The surface this nanobody covers on a bacterial PilZ domain-containing protein consists of a strand, the face of a neighbouring helix and the loops around them.

Target sequence: MKLRIRGDSIRLRLTQGEVAALAEGGIVEESTGFGDARFSYAITFGGVSLAAKLAGARIEVSVPADVGRAWAVGDTVGIEGVQPAGEGRTLRILVEKDFACLTTRPHEDDADAFPNPNTTC

Starting nanobody: QVQLVETGGGLVQAGGSLRLSCAASGNISRFQFLGWYRQAPGKQRELVAAIYDNGETTYADSVQGRFTISRDNAKNAVYLQMNSLTPEDTAVYFCNALSGYIRDPGAEYDYWGQGTQVTVSS

This is the structural model for those sequences.
């Protein structure tokens, strides 16, 4: 499971196996060791809304179970929501399927990116 | 498809009040986010107030205690009550809505109104 954080925006990208594990009622999680501590992030299907919580060195993303299961078995790429970030700010949360064979797509924030030297699946 | 139309803008003297309304052409009861943004001449658009599906609200520091956002799901409307207005509140005010969580390919989920002018004279 891939995590991207950019300001008040969180994106999780899940593989087929990870999406299937969630649909079966499991938890999907990753961790990174720093020696003295570990940073972790997880996603589950539960709760009443799409939400992200920071508890110590752990990010916990929850997706309502009906929303998550419909996404997992359907053709939709992702789930998107917002929550308060404090101090008059909004946190954007994006949960997506990690498609291994993404072909060239229309322009979106690629104007400032380096050219991709390898675009084959 | 949802269309948003703002009303209630106009000219008001400093210290006055206005109530902005945002009428939606569709059902807003399932929207995760309903918000008001404003843009003054030569400035970037900024979030003024928001109401989330859980009933929580967010206000910009510059309007805290003066402005109140509310929603009426039966009328498909979002309101911004603006009290104690100052010339610095002069801007075009925009209604914004984000629909549910799951996106069908090509479906719209981020909706904007055309804006309404608010002018506060000294």
């Amino acid at each position: 499971m891939k995590l991207r954080i950019r300001g008040d925006s969180i994106r999780l990208r899940l593989t087929q196996g990870e999406v299937a594990a969630l649909a079966e009622g499991g938890i999907v999680e990753e961790s990174t060791g720093f020696g003295d501590a570990r940073f972790s992030y997880a996603i589950t299907f539960g709760g009443v809304s799409l939400a992200a919580k920071l508890a110590g060195a752990r990010i916990e993303v929850s997706v309502p179970a009906d929303v998550g299961r419909a996404w997992a078995v359907g053709d939709t790429v992702g789930i998107e929501g917002v929550q308060p970030a404090g101090e008059g700010r909004t946190l954007r949360i994006l949960v997506e399927k990690d498609f291994a064979c993404l072909t060239t797509r229309p322009h979106e924030d690629d104007a400032d990116a380096f050219p991709n030297p390898n675009t084959t699946c | 498809q949802v269309q948003l139309v703002e009303t209630g803008g106009g000219l008001v003297q400093a210290g006055g009040s206005l109530r902005l309304s945002c009428a939606a052409s569709g059902n807003i009861s399932r929207f995760q986010f309903l918000g008001w943004y404003r843009q003054a001449p030569g400035k970037q658009r900024e979030l003024v107030a928001a109401i989330y599906d859980n009933g929580e609200t967010t206000y910009a520091d510059s309007v805290q205690g003066r402005f109140t956002i509310s929603r009426d799901n039966a009328k498909n409307a979002v309101y911004l009550q603006m009290n104690s207005l100052t010339p610095e509140d002069t801007a075009v005010y925009f209604c914004n809505a984000l629909s549910g969580y799951i996106r069908d390919p090509g479906a719209e989920y981020d909706y904007w109104g055309q804006g309404t002018q608010v002018t506060v004279s000294s």

All structures and outcomes here are computed, and none has been confirmed by experiment. Numbering runs sequentially along each chain, without an antibody scheme. Each trial alters the nanobody and is compared with the working design, the best version so far.

At the outset, the binder's CDR3 lies against target Val67, Ala70 and Trp71 in the helix and pairs with the strand at target Glu80. CDR1 and CDR2 gather around target Val82 and Pro84.

What does Ile102Phe in CDR3 do? Predicted binding is greatly improved, and this becomes the working design. Phenylalanine keeps isoleucine's contacts with target Val67, Ala70, Trp71 and Thr76 and also reaches Ile79. It probably fills this largely nonpolar patch better, although binder Tyr109 loses its hold on target Glu80.

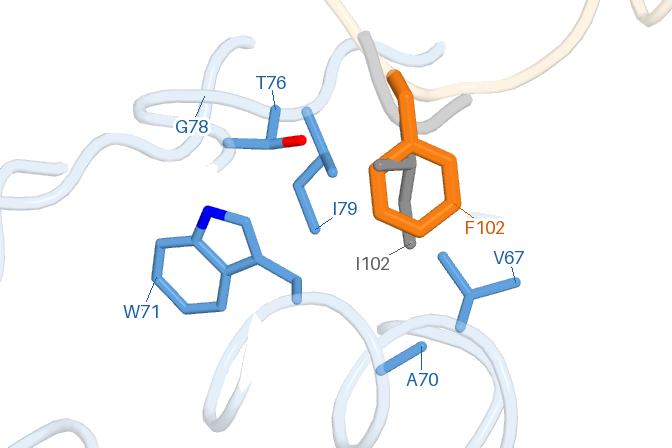
Ile102Phe, with the old side chain gray, the new one orange, and target residues including Val67, Trp71 and Ile79 blue. These views use one predicted model apiece and draw its polar contacts as dashes; only those that persist from model to model count as bonds in the text.

How does Tyr101Trp fare next door? It scores below the working design. Tryptophan retains the contacts with target Leu50 and Val67 and the backbone hydrogen bond to Glu80, and adds target Ser49, so the contacts do not explain the decline.

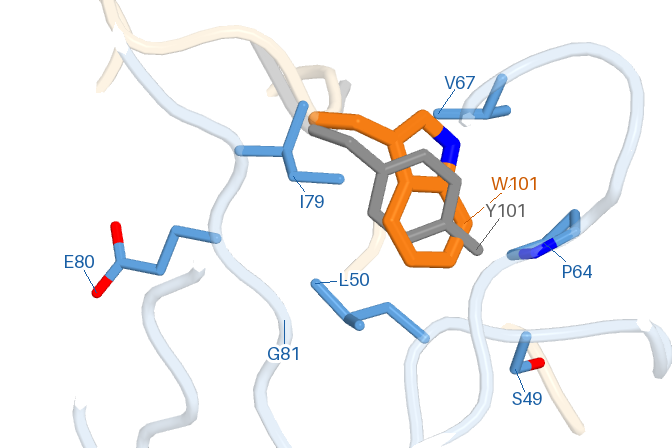
Tyr101Trp beside target Ser49, Leu50 and Val67.

What follows from Arg103His, also in CDR3? The variant is far less likely to bind, by the model. Arginine makes a salt bridge with target Glu80 and a backbone hydrogen bond with Gly78. Histidine, shorter and mostly neutral, yields no reliable complex, plausibly because it cannot supply that charge pair.

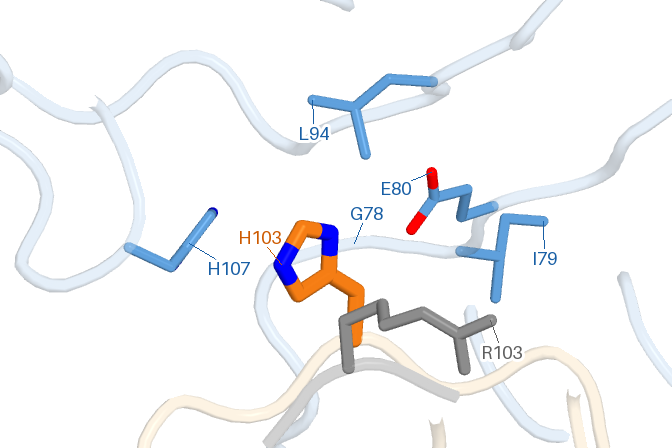
Arg103His with target Gly78 and Glu80.

And Arg103Glu, which reverses the charge? It underperforms badly in silico, leaving the binder's placement uncertain. Repulsion from target Glu80, in place of attraction, is a likely contributor.

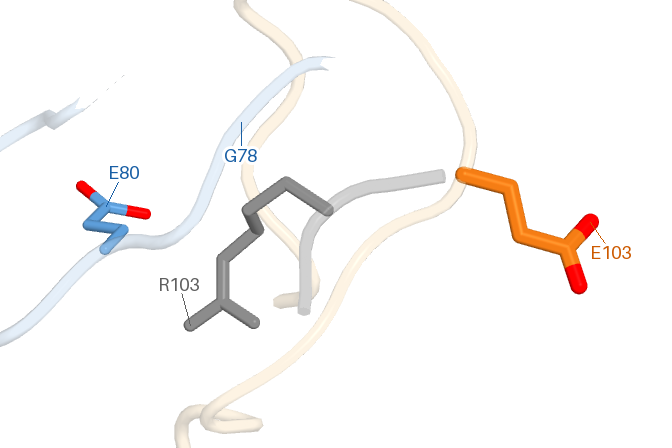
Arg103Glu laid onto the earlier design's pose, near target Gly78 and Glu80.

What happens with Tyr52Phe/Phe102Leu, spanning CDR2 and CDR3? The pair scores above the working design and is carried forward. Phe52 gives up tyrosine's hydrogen bond to target Thr90 but still rests against it and Val82, Gln83 and Pro84. Leu102 keeps target Val67, Trp71 and Thr76 while releasing Ala70 and Ile79. Binder Tyr101 gains a hydrogen bond to the target's Leu50 backbone, suggesting a better-seated loop, but neither substitution can be credited alone.

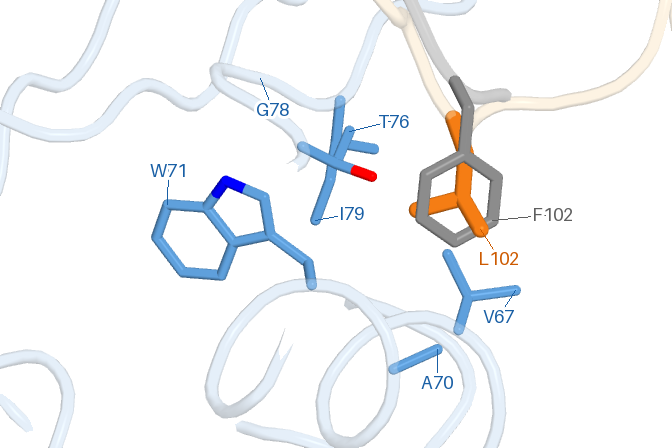
Phe102Leu against target Val67, Trp71 and Thr76.

How does CDR3 respond to Tyr101Val/Asp104Leu? Predicted binding is sharply reduced, and no dependable arrangement emerges. Valine lacks the ring that spans target Leu50, Val67 and Gly81, while leucine's side chain cannot replace aspartate's hydrogen bond to target Thr76. Either loss could matter.

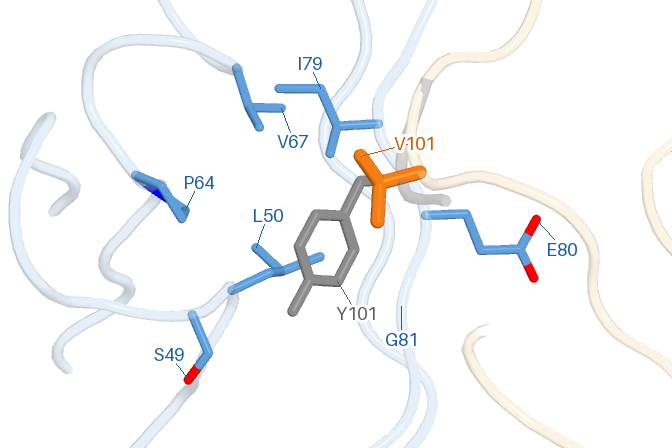
Tyr101Val among target Leu50, Val67 and Gly81.

What does Arg103Trp bring? It scores far below the working design, with no trustworthy placement. Tryptophan offers bulk without charge, so the missing salt bridge to target Glu80 is again a reasonable explanation.

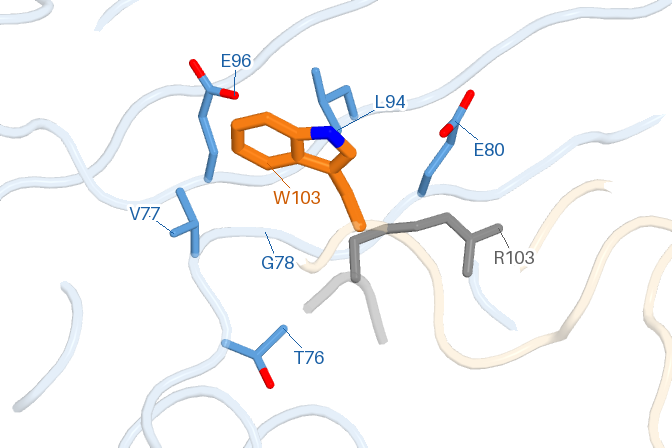
Arg103Trp near target Val77, Gly78 and Glu80.

Where does Phe52Tyr/Arg103Asn lead? By the model, binding becomes much less likely, and the complex is poorly defined. Tyrosine sat against target Val82 and Thr90 in earlier working designs, so suspicion falls on the short, neutral Asn103, though this trial does not isolate it.

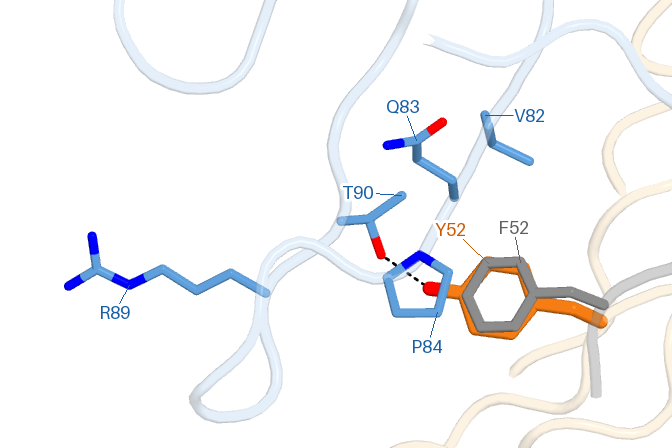
Phe52Tyr beside target Val82, Pro84 and Thr90.

What does Tyr101Trp do with Phe52 and Leu102 present? It underperforms heavily in silico, without a convincing binding geometry. The larger ring may fit poorly where tyrosine now hydrogen bonds to the backbone of target Leu50.

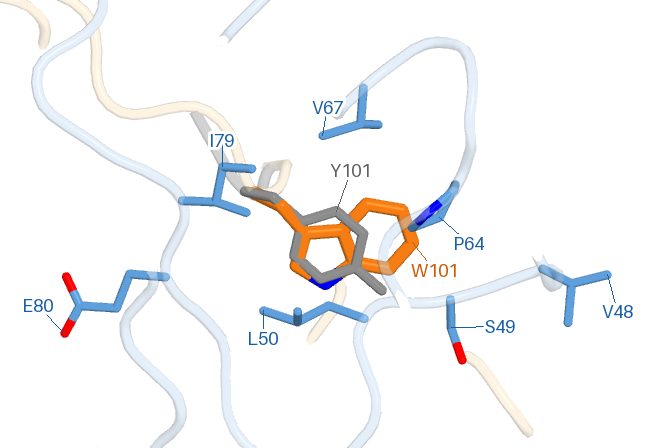
Tyr101Trp with target Leu50, Pro64 and Val67.

How about Leu102Ile/Asp104Ile? Predicted binding falls steeply, and the binder cannot be placed with confidence. Ile102 lay against the target helix in the starting design, which points tentatively to position 104, where a nonpolar side chain again replaces the hydrogen bond partner of target Thr76.

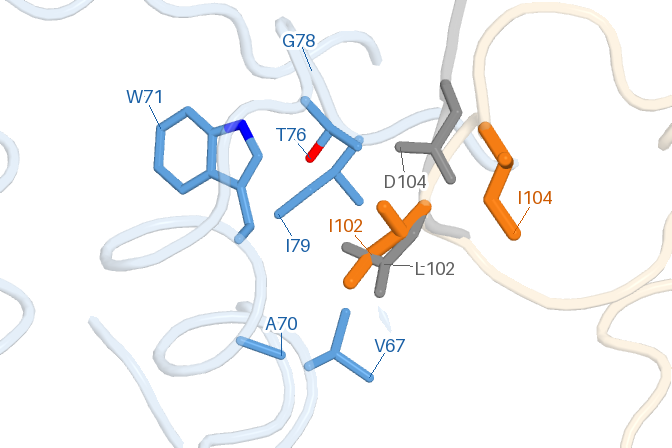
Leu102Ile/Asp104Ile near target Val67, Trp71 and Thr76.

What is the effect of Thr58His in CDR2? The variant scores far lower and has no reliable pose. Threonine only grazes target Gly88. A ring might crowd that loop, but so faint a contact does not explain so large a drop.

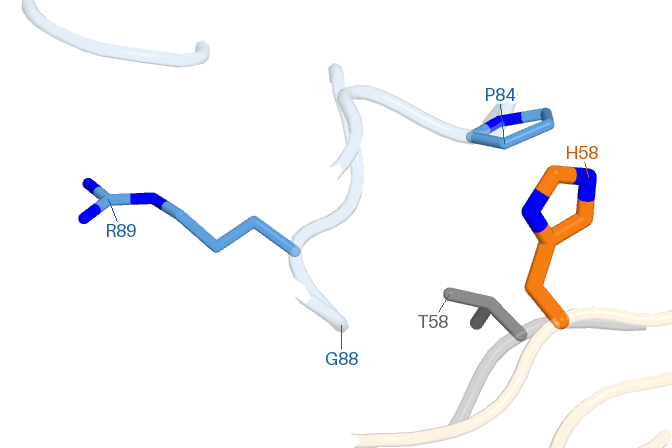
Thr58His beside target Pro84, Gly88 and Arg89.

What comes of Asp104Asn? It outperforms the working design in silico and takes its place. Asparagine preserves the hydrogen bond to target Thr76 with a similar shape and no charge. The contact itself is unchanged, but shedding a negative charge may help on a surface bearing target Asp75 and Glu80.

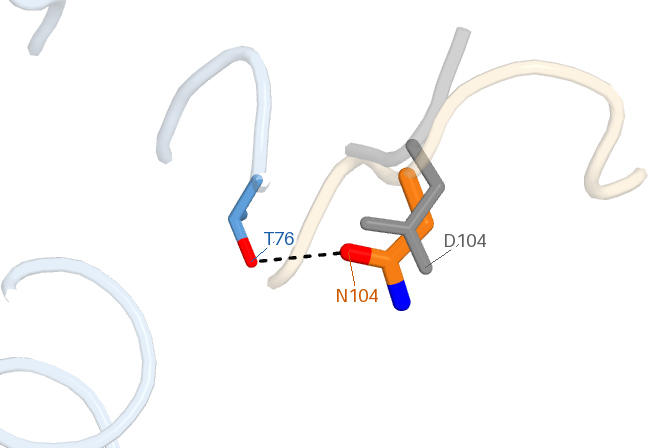
Asp104Asn with target Thr76.

How does Tyr101Trp behave alongside Asn104? Predicted binding is reduced. Tryptophan reaches target Pro64 but loses Gly81 and the hydrogen bond to the Leu50 backbone, while binder Asn104 loses its bond to target Thr76. The larger surface apparently does not make up for a poorer fit.

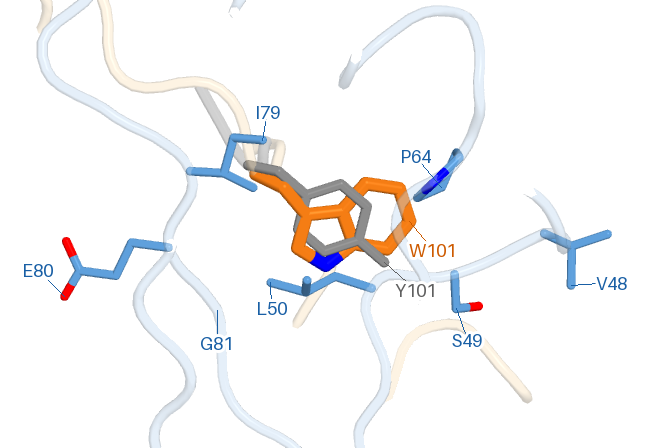
Tyr101Trp among target Leu50, Pro64 and Gly81.

What about Tyr109Asn, further along CDR3? The model rates it far less likely to bind. Tyr109 has no persistent target contact in the working design, and asparagine merely brushes target Glu80. However, binder Arg103 loses its salt bridge, and binder Asp110 comes close to the like-charged Glu80. The tyrosine may therefore help by supporting the loop's shape.

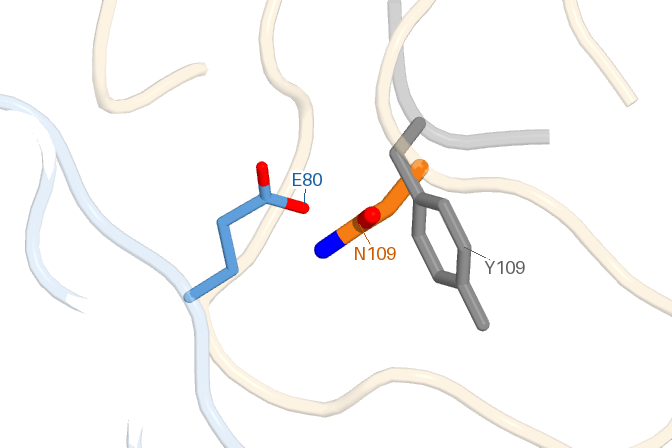
Tyr109Asn near target Glu80.

What does removing a hydroxyl through Tyr101Phe do? The design scores far below the working one, with no well-defined complex. Phenylalanine keeps the ring but cannot hydrogen bond through its side chain to the target's Leu50 backbone. Together with the tryptophan results, this suggests that both tyrosine's size and its hydroxyl matter.

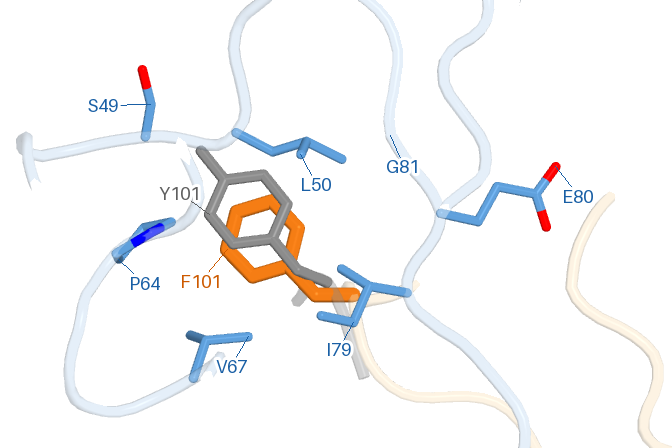
Tyr101Phe beside target Ser49, Leu50 and Val67.

How does the CDR3 pair Leu98Phe/Arg103Trp perform? It underperforms by a wide margin in silico, and its position on the target is unresolved. Phenylalanine enlarges a side chain that touches target Val82, while tryptophan removes the charge facing target Glu80. Since Arg103Trp alone was already damaging, Leu98Phe cannot be judged separately.

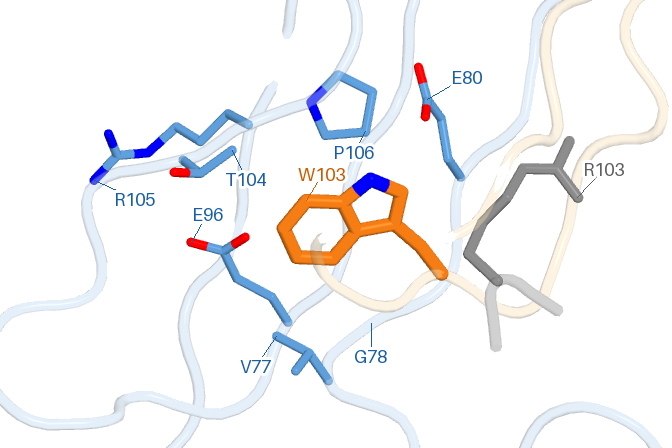
Arg103Trp with target Val77, Gly78 and Glu80.

What happens in CDR1 with Phe33Glu? Predicted binding is greatly reduced. Glutamate still touches target Val82, but a charged group is presumably a poor replacement for a nonpolar ring against valine. Binder Phe52 also loses target Thr90, and binder Tyr101 loses target Ser49.

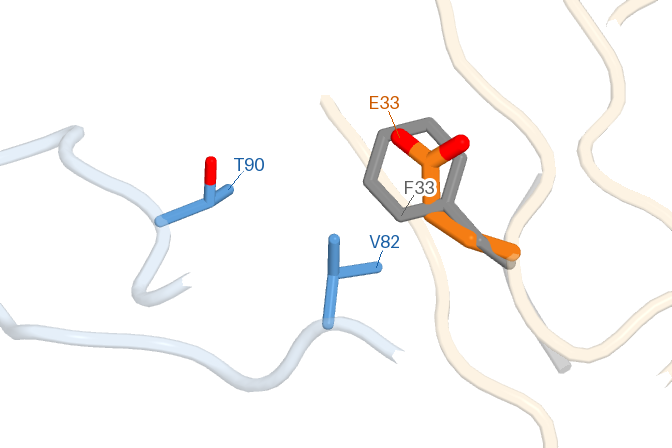
Phe33Glu beside target Val82 and Thr90.

What does Arg103Trp do by itself with Asn104 present? It scores far below the working design. The backbone hydrogen bonds to target Val77 and Gly78 survive, and tryptophan lies against both, as well as target Arg105 and Pro106. Yet the salt bridge to target Glu80 is gone, as is binder Asn104's bond to target Thr76. New packing seems unable to replace these polar interactions.

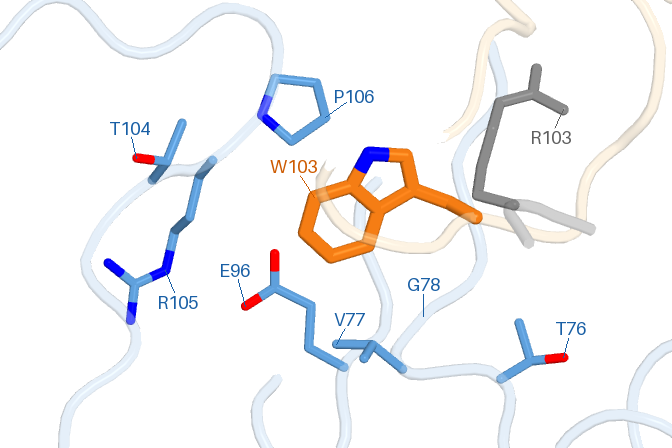
Arg103Trp among target Val77, Gly78, Arg105 and Pro106.

The best design overall carries Tyr52Phe/Ile102Leu/Asp104Asn. It scores far above the starting nanobody, and its interface is predicted with moderate confidence.

Final sequence: QVQLVETGGGLVQAGGSLRLSCAASGNISRFQFLGWYRQAPGKQRELVAAIFDNGETTYADSVQGRFTISRDNAKNAVYLQMNSLTPEDTAVYFCNALSGYLRNPGAEYDYWGQGTQVTVSS

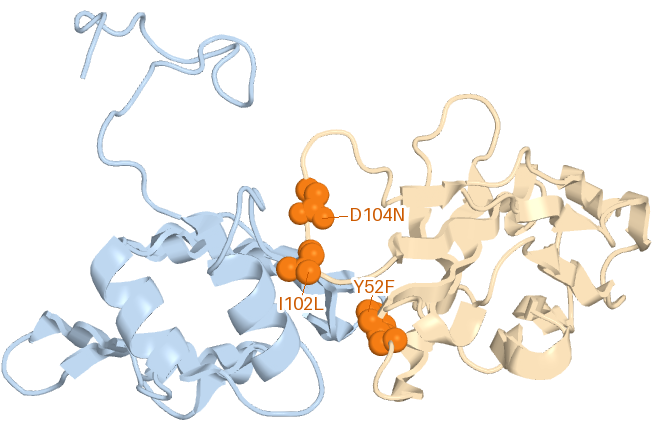
The whole final complex, with the target pale blue, the binder pale orange and the side chains that differ from the start as orange spheres.

Against this target, the predictions favor a CDR3 that pairs its backbone with target Val77, Gly78 and Glu80. On the binder, they favor tyrosine at 101 to reach the target's Leu50 backbone, a hydrophobic leucine or phenylalanine at 102 against the helix, arginine at 103 opposite target Glu80, and neutral, polar asparagine at 104 for target Thr76. Binder Phe33, Phe52 and Leu98 provide nonpolar cover for target Val82.

The predictions argue against replacing binder Arg103, enlarging Tyr101 or removing its hydroxyl, and placing an acid at 33. Nonpolar residues at 104 also look unfavorable, though they appear only in paired substitutions. Binder Thr58 and Tyr109 are best kept as well, since a residue with little direct contact can still matter greatly to predicted binding.